# Substitutions in a minibinder against inducible lysine decarboxylase

The target was the bacterial inducible lysine decarboxylase.

Target sequence: MYLSDLTPAMKPSDAYAHIALRKTDRVEIDDLEGRITVGLVTPYPPGIPLLIPGEVFNRKIVDYLKFSREFNAQCPGFETDIHGLVEEVVGTEVRYFADCVRV

Starting binder sequence: SSLKKEIKEVLKLLVKAIKNRPGLSKKEKKKLIKKLKHLFKRLKKAVEDGDDEDEIMEIYLEILEIAKFSGNVKALRALHNLMFAIIFNN

A model of the two together, with the target as the first chain:
Amino acid sequence: MYLSDLTPAMKPSDAYAHIALRKTDRVEIDDLEGRITVGLVTPYPPGIPLLIPGEVFNRKIVDYLKFSREFNAQCPGFETDIHGLVEEVVGTEVRYFADCVRV
Amino acid sequence: SSLKKEIKEVLKLLVKAIKNRPGLSKKEKKKLIKKLKHLFKRLKKAVEDGDDEDEIMEIYLEILEIAKFSGNVKALRALHNLMFAIIFNN
């Protein structure tokens, strides 16, 4: 049941079209619930996609991302790498963003 | 269940990592291991009883506060994988 609770909001090809038209927002993980990803979101480990383009950041996904941020902050040198997120260093903090379909 | 087995395996990895941690006194190691074992007992019971995810993750965060002192890649990776399993498989 890993991804069985996810409901695609749009086709992946439609989500990719939003990138080409520059109709995307860069959204911090705290605000992601209900947004539609334009790209793959894949944590390493394990290297299995949580989301594919067109799928929605549900609460479980957002909780996982928030917890992974806390894990990375508490365990420097042992960070989980989440491909598909953009990192921004602000002072001593690392902020994480995902690219979403613009509403 | 598979999640209960993973909980036991992660505890074993963390205890071993803390026992082998340079730079901590034997007293500090004993205190951390005692607290860690108590927290893992609480975690296993919460999973067995089907407690809500928020309560289970609260216990997990207490475990993380101790586990960060292990300094061991294998143990910390196993701990993060356990969090994944709790969120998505519980």
């Amino acid at each position: 049941m890993y991804l069985s609770d996810l409901t695609p909001a749009m086709k992946p090809s439609d989500a990719y079209a939003h990138i080409a038209l520059r109709k995307t927002d860069r959204v911090e993980i705290d605000d992601l619930e209900g947004r539609i990803t334009v790209g793959l979101v894949t944590p390493y480990p394990p290297g299995i996609p949580l989301l594919i383009p067109g799928e929605v950041f549900n609460r479980k996904i957002v909780d996982y991302l928030k917890f992974s941020r806390e894990f990375n902050a508490q365990c420097p040198g042992f960070e989980t790498d989440i491909h598909g997120l953009v990192e921004e260093v602000v002072g001593t903090e690392v902020r994480y963003f995902a690219d979403c379909v613009r509403v | 269940s598979s999640l209960k087995k993973e909980i036991k395996e992660v505890l074993k990895l963390l205890v071993k990592a803390i026992k082998n941690r340079p730079g901590l006194s034997k007293k500090e190691k004993k205190k951390l291991i005692k607290k860690l074992k108590h927290l893992f007992k609480r975690l296993k019971k919460a999973v067995e009883d089907g407690d809500d995810e928020d309560e289970i993750m609260e216990i997990y965060l207490e475990i993380l506060e101790i586990a960060k002192f292990s300094g061991n890649v294998k143990a910390l990776r196993a701990l993060h994988n356990l969090m994944f399993a709790i969120i998505f498989n519980n």

All structures and binding changes described here were predicted by computation, and none was observed experimentally.

## Trial 1: F84L

Binding to the target under F84L was predicted to be impaired relative to the starting design, the first reference. On the binder's fourth helix, F84 had rested against the target's Y2, L50 and Y64, whereas leucine reached only Y64. The smaller side chain probably could not span this hydrophobic patch.

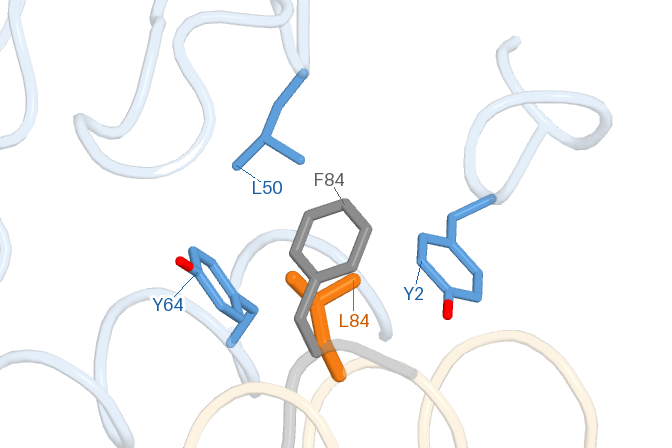
F84L beside target Y2, L50 and Y64, with the old side chain in gray, the new one in orange and target residues in blue. In every panel, a dashed line is a polar contact in that particular model; only those that persist from model to model count as bonds in the text.

## Trial 2: F88M

The F88M variant was expected to lose affinity. Near the end of the same helix, F88 had lain against target L50, K60, I61 and Y64. Methionine kept the hydrophobic partners and added Y2, but gave up K60. A flexible chain may have filled the site less well than a broad, rigid ring.

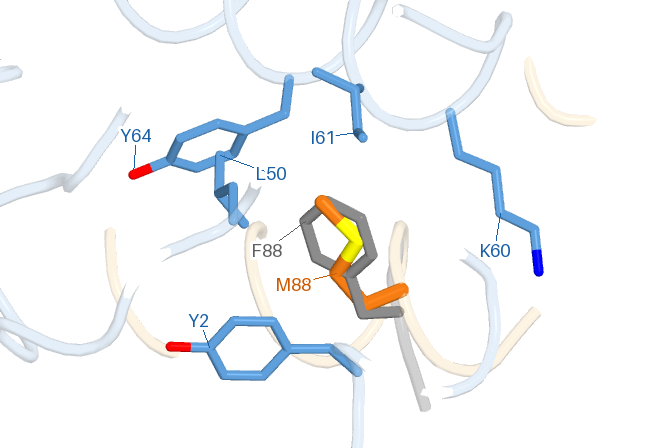
F88M with target Y2, L50, K60, I61 and Y64.

## Trial 3: F84Y

Predicted binding strength for F84Y was far lower than for the reference. The variant could not be placed on the target with confidence, so its contacts were unknown. Tyrosine adds only a hydroxyl, and I suspect that the site around target L50 and Y64 offered that group too little room or no hydrogen-bond partner.

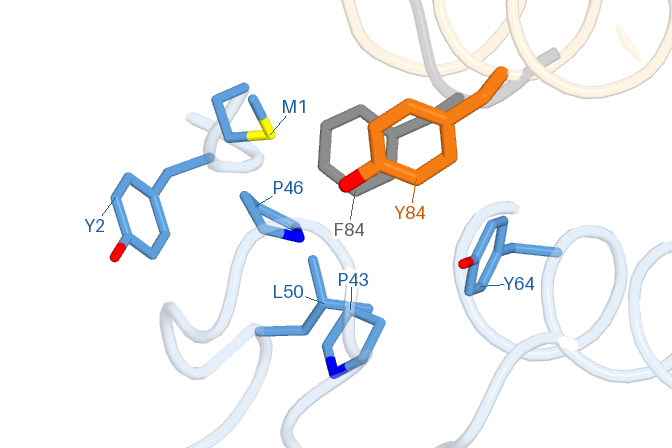
F84Y with target M1, Y2, P43, P46, L50 and Y64.

## Trial 4: L76M

L76M, placed in the reference, shifted modelled binding unfavorably. Early in the fourth helix, L76 had touched target C75 and F78, and methionine held only C75. The hydrogen bond from binder K68 to target Q74 also disappeared. Either loss could have contributed.

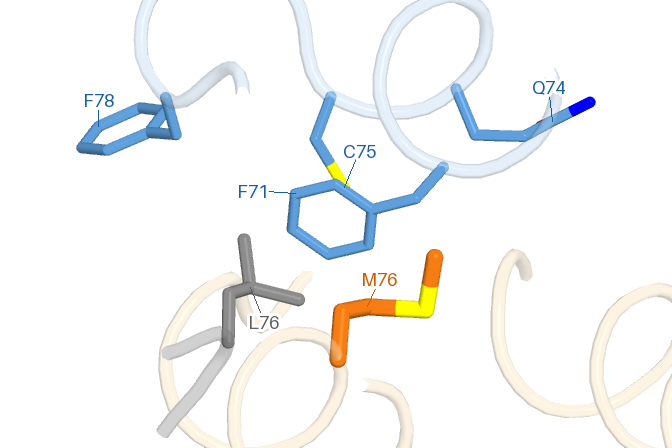
L76M with target F71, Q74, C75 and F78.

## Trial 5: N72L

Binding under N72L was computed to be impaired. In the loop before the fourth helix, N72 had only grazed target F78, and leucine found no consistent partner. Elsewhere, binder E53 gained a salt bridge to target R59, while binder L61, M83 and F84 each lost some packing. An exposed leucine may have suited the loop poorly, though the local contacts did not explain the result.

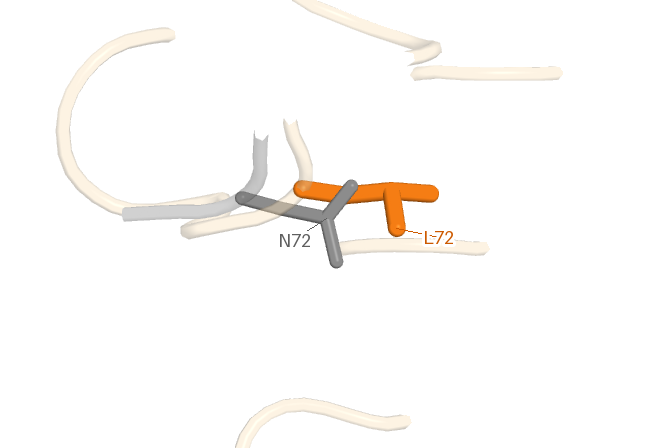
N72L, with no target residue near enough to be drawn.

## Trial 6: M83I

The M83I variant was predicted to lose a great deal of affinity. M83, on the fourth helix, had packed against Y64 and F67 of the target's helix, and with isoleucine no reliable binding arrangement emerged. Methionine can thread between aromatic rings, whereas isoleucine is shorter and branches next to the backbone, which plausibly spoiled the fit.

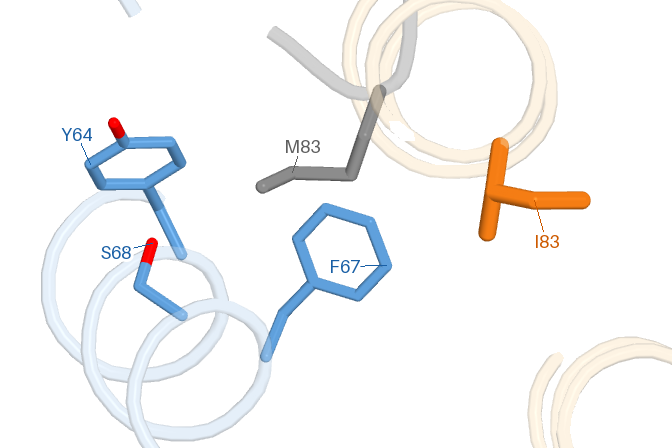
M83I with target Y64, F67 and S68.

## Trial 7: V73K

Modelled binding strength for V73K was higher than for the reference. At the start of the fourth helix, both valine and lysine leaned on target F78, so no new partner accounted for the gain. Lysine can lay its hydrocarbon stem on a ring and leave its charge in water, which may have suited this position. V73K became the new reference.

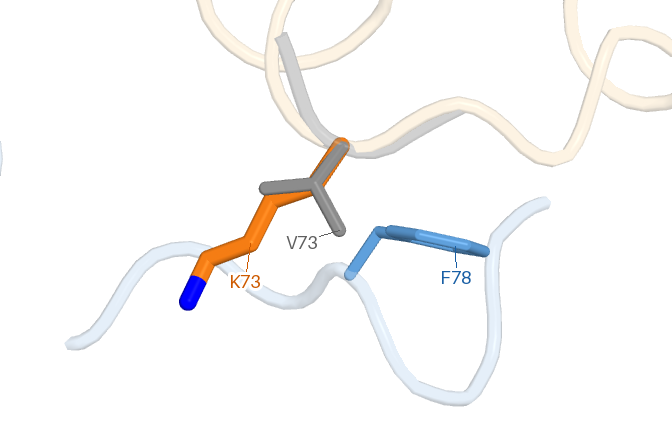
V73K with target F78.

## Trial 8: I87Y

I87Y, introduced into the new reference, shifted predicted binding very unfavorably. Late in the fourth helix, I87 had sat against target K60 and Y64. Tyrosine kept K60 but traded Y64 for F67, and the binder moved on the target. On the third helix, binder L61 lost target F67, and binder L64 lost target F71 and Q74. The ring was probably too bulky for the original arrangement.

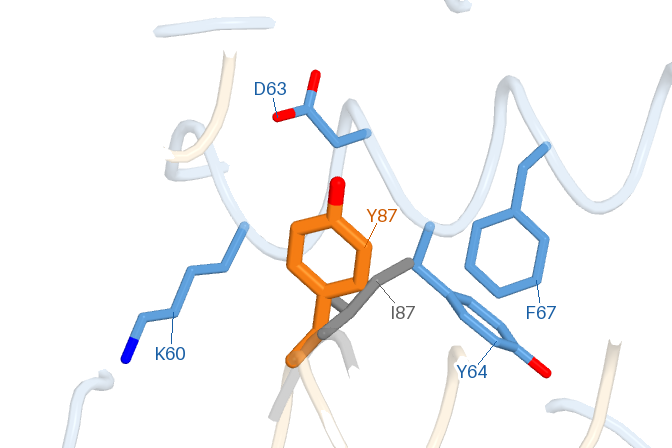
I87Y with target K60, D63, Y64 and F67.

## Trial 9: G71R

Binding under G71R was predicted to be improved. The glycine, in the loop preceding the fourth helix, had made only glancing contact with target F78. Arginine packed against that ring and hydrogen-bonded to the backbone of target P76, while binder L76 regained contact with target C75. Its long stem and polar tip apparently suited a loop offering both an aromatic surface and an available carbonyl. The reference was now V73K/G71R.

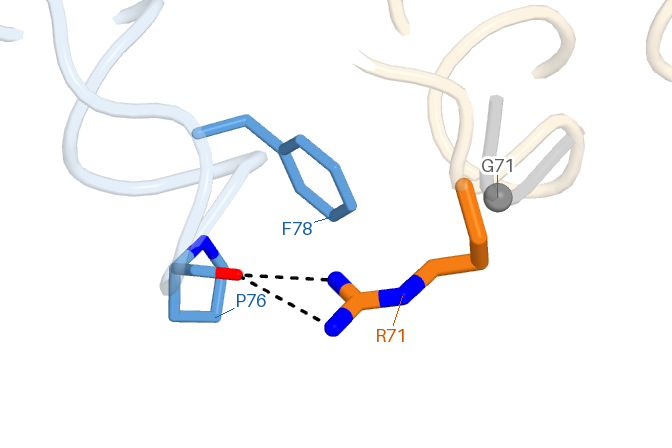
G71R with target P76 and F78.

## Trial 10: F84L

The F84L variant, retried in this background, was expected to lose much of its affinity. Here F84 had contacted target M1, L50 and Y64, while leucine touched Y2 and Y64. The hydrogen bond from binder R71 to target P76 was lost too. Leucine had now missed L50 in both backgrounds, suggesting that the phenyl ring's reach mattered.

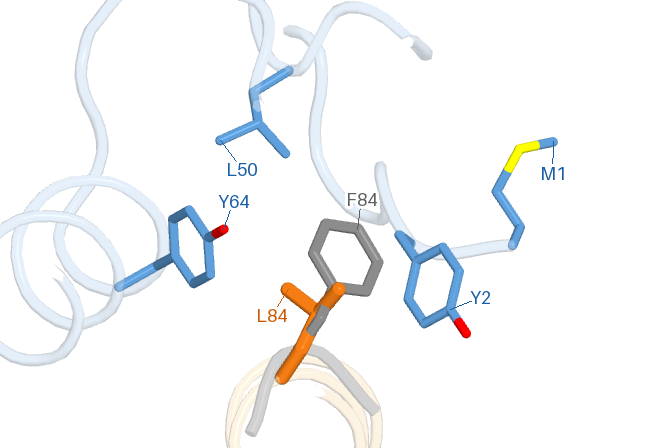
F84L with target M1, Y2, L50 and Y64.

## Trial 11: I87T

Computed binding strength for I87T was lower than for the reference. I87 had packed on target K60 and Y64 and made a backbone hydrogen bond to K60. Threonine retained only the packing on K60, and nearby binder M83 also let go of target Y64. Though branched like isoleucine, threonine was likely too small and polar to cover that ring.

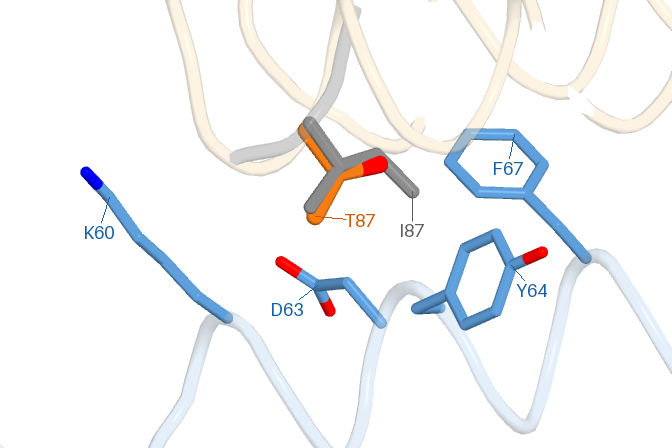
I87T with target K60, D63, Y64 and F67.

## Trial 12: H80A

H80A, placed in the reference, shifted predicted binding favorably. In the middle of the fourth helix, H80 had packed against target Y64, F71 and T80 and hydrogen-bonded to S68 and T80. Alanine gave up those bonds and touched only target P45 and F71.

Hydrogen bonds at an interface must repay the cost of stripping water from polar groups, and these may not have done so. Alanine also favors a helix and may have relieved crowding, since binder M83 now reached target S68 and F71. The reference became V73K/G71R/H80A.

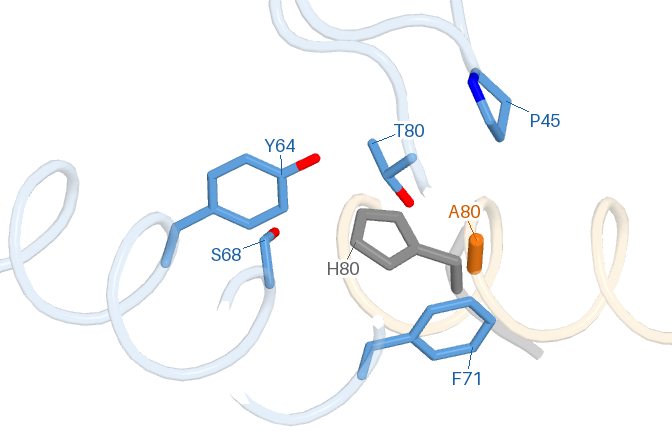
H80A with target P45, Y64, S68, F71 and T80.

## Trial 13: K73M

Binding under K73M was modelled as impaired. Methionine rested on target F78 just as lysine had, and nothing changed elsewhere, so the contacts gave no explanation. With lysine favored over both valine and methionine, its charge or its tolerance of water seemed more useful here than hydrophobicity alone.

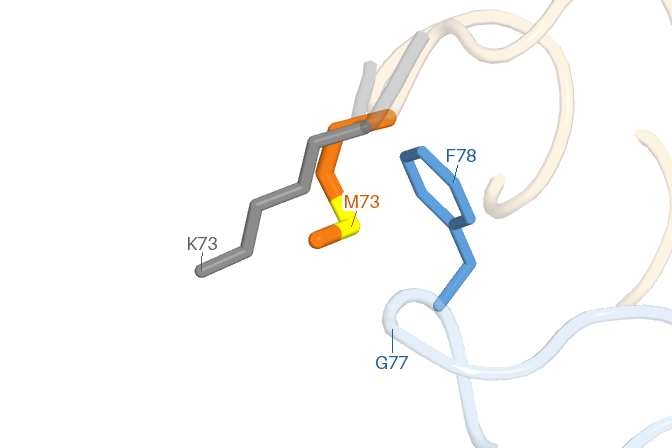
K73M with target G77 and F78.

## Trial 14: I87V

The I87V variant was predicted to lose affinity. Valine still packed on target K60 and Y64, but lacked isoleucine's contact with F67 and the backbone hydrogen bond to K60. The salt bridge from binder E53 to target K60 also went. Taken with threonine and tyrosine, this suggested a site closely matched to isoleucine's size and shape.

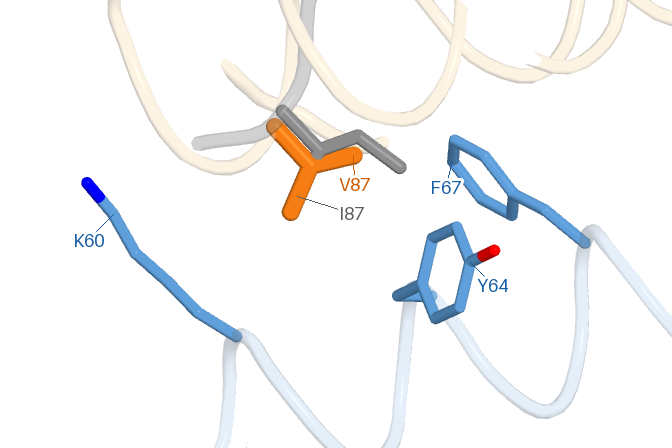
I87V with target K60, Y64 and F67.

## Trial 15: L76R

Expected binding strength for L76R was far below that of the reference. Leucine had nestled against target C75 and F78, but the arginine variant had no dependable position on the target. Unlike binder positions 71 and 73, this one may have been too enclosed to let a charged tip reach water.

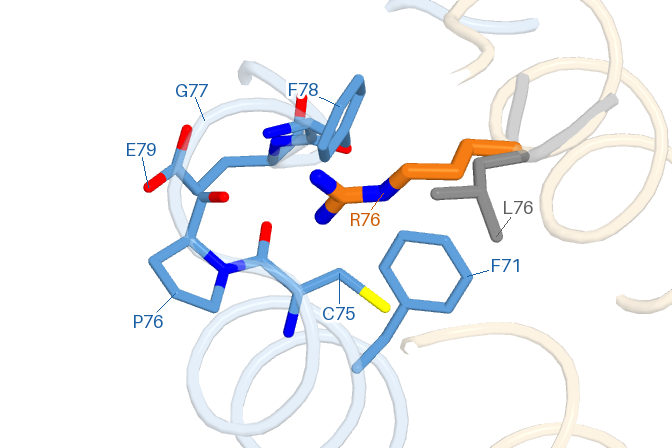
L76R, with the variant laid onto the earlier design's pose, beside target F71, C75, P76, G77, F78 and E79.

## Trial 16: F88I

F88I, introduced into the reference, shifted computed binding unfavorably. Isoleucine kept target L50, I61 and Y64 but lost K60, as methionine had, and binder E53 lost its salt bridge to that lysine. Both results suggested that the aromatic ring was better at covering the stem of K60 along with the hydrophobic patch.

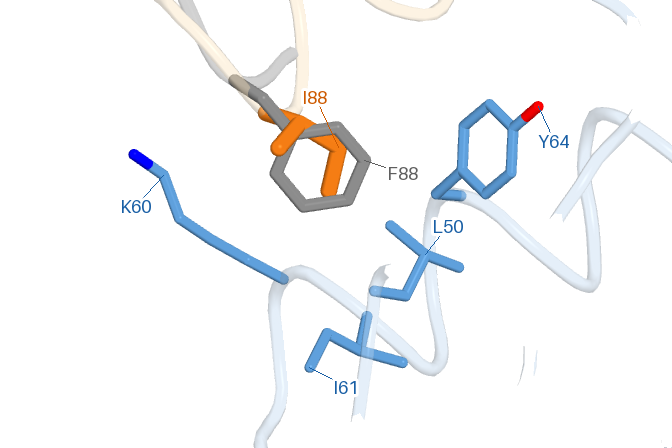
F88I with target L50, K60, I61 and Y64.

## Trial 17: L76M

Binding under L76M, retried in the current reference, was predicted to be roughly preserved. This time methionine kept both of leucine's partners, target C75 and F78, and added F71, although binder R71 lost its hydrogen bond to target P76. Holding F78 may explain why it fared better than in trial 4. With no clear gain, leucine stayed.

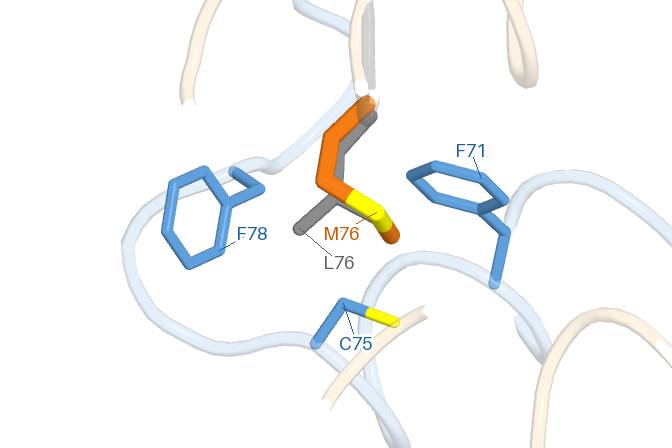
L76M with target F71, C75 and F78.

## The final design: G71R/V73K/H80A

The best design overall carried G71R/V73K/H80A. It was predicted to bind far better than the starting design, with a confidently modelled interface.

Final binder sequence: SSLKKEIKEVLKLLVKAIKNRPGLSKKEKKKLIKKLKHLFKRLKKAVEDGDDEDEIMEIYLEILEIAKFSRNKKALRALANLMFAIIFNN

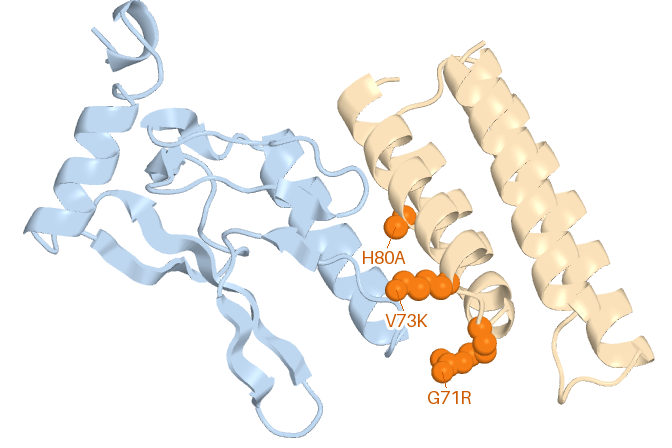
The whole final complex, with the target in pale blue, the binder in pale orange and side chains that differ from the start as orange spheres.

## What this target wants from a binder

The predictions favored a closely fitted hydrophobic face on the binder's fourth helix. Phenylalanines at 84 and 88 covered the target patch around L50 and Y64, while M83 and I87 lay along the target helix at Y64 and F67. Aliphatic replacements for either phenylalanine, a hydroxyl at 84, isoleucine at 83, and smaller or bulkier residues at 87 were all disfavored. At binder position 80, facing target P45 and F71, a small alanine was preferred to histidine despite the hydrogen bonds given up.

Around target F78, the predictions favored long, positively charged side chains at binder positions 71 and 73, both packing on the ring, with R71 also bonding to the backbone of target P76. Charge was not welcome everywhere in this region, however. Binder position 76 called for a nonpolar residue, with leucine the safer choice, methionine tolerated in only one background and arginine strongly disfavored. Leucine at 72 and methionine at 73 were also best avoided.

The binder's third helix completed the modelled interface, with M57 and L61 on target F67, L64 on target F71 and Q74, K68 hydrogen-bonded to target Q74, and E53 paired with target K60. None of these was substituted, so their preferences remained untested.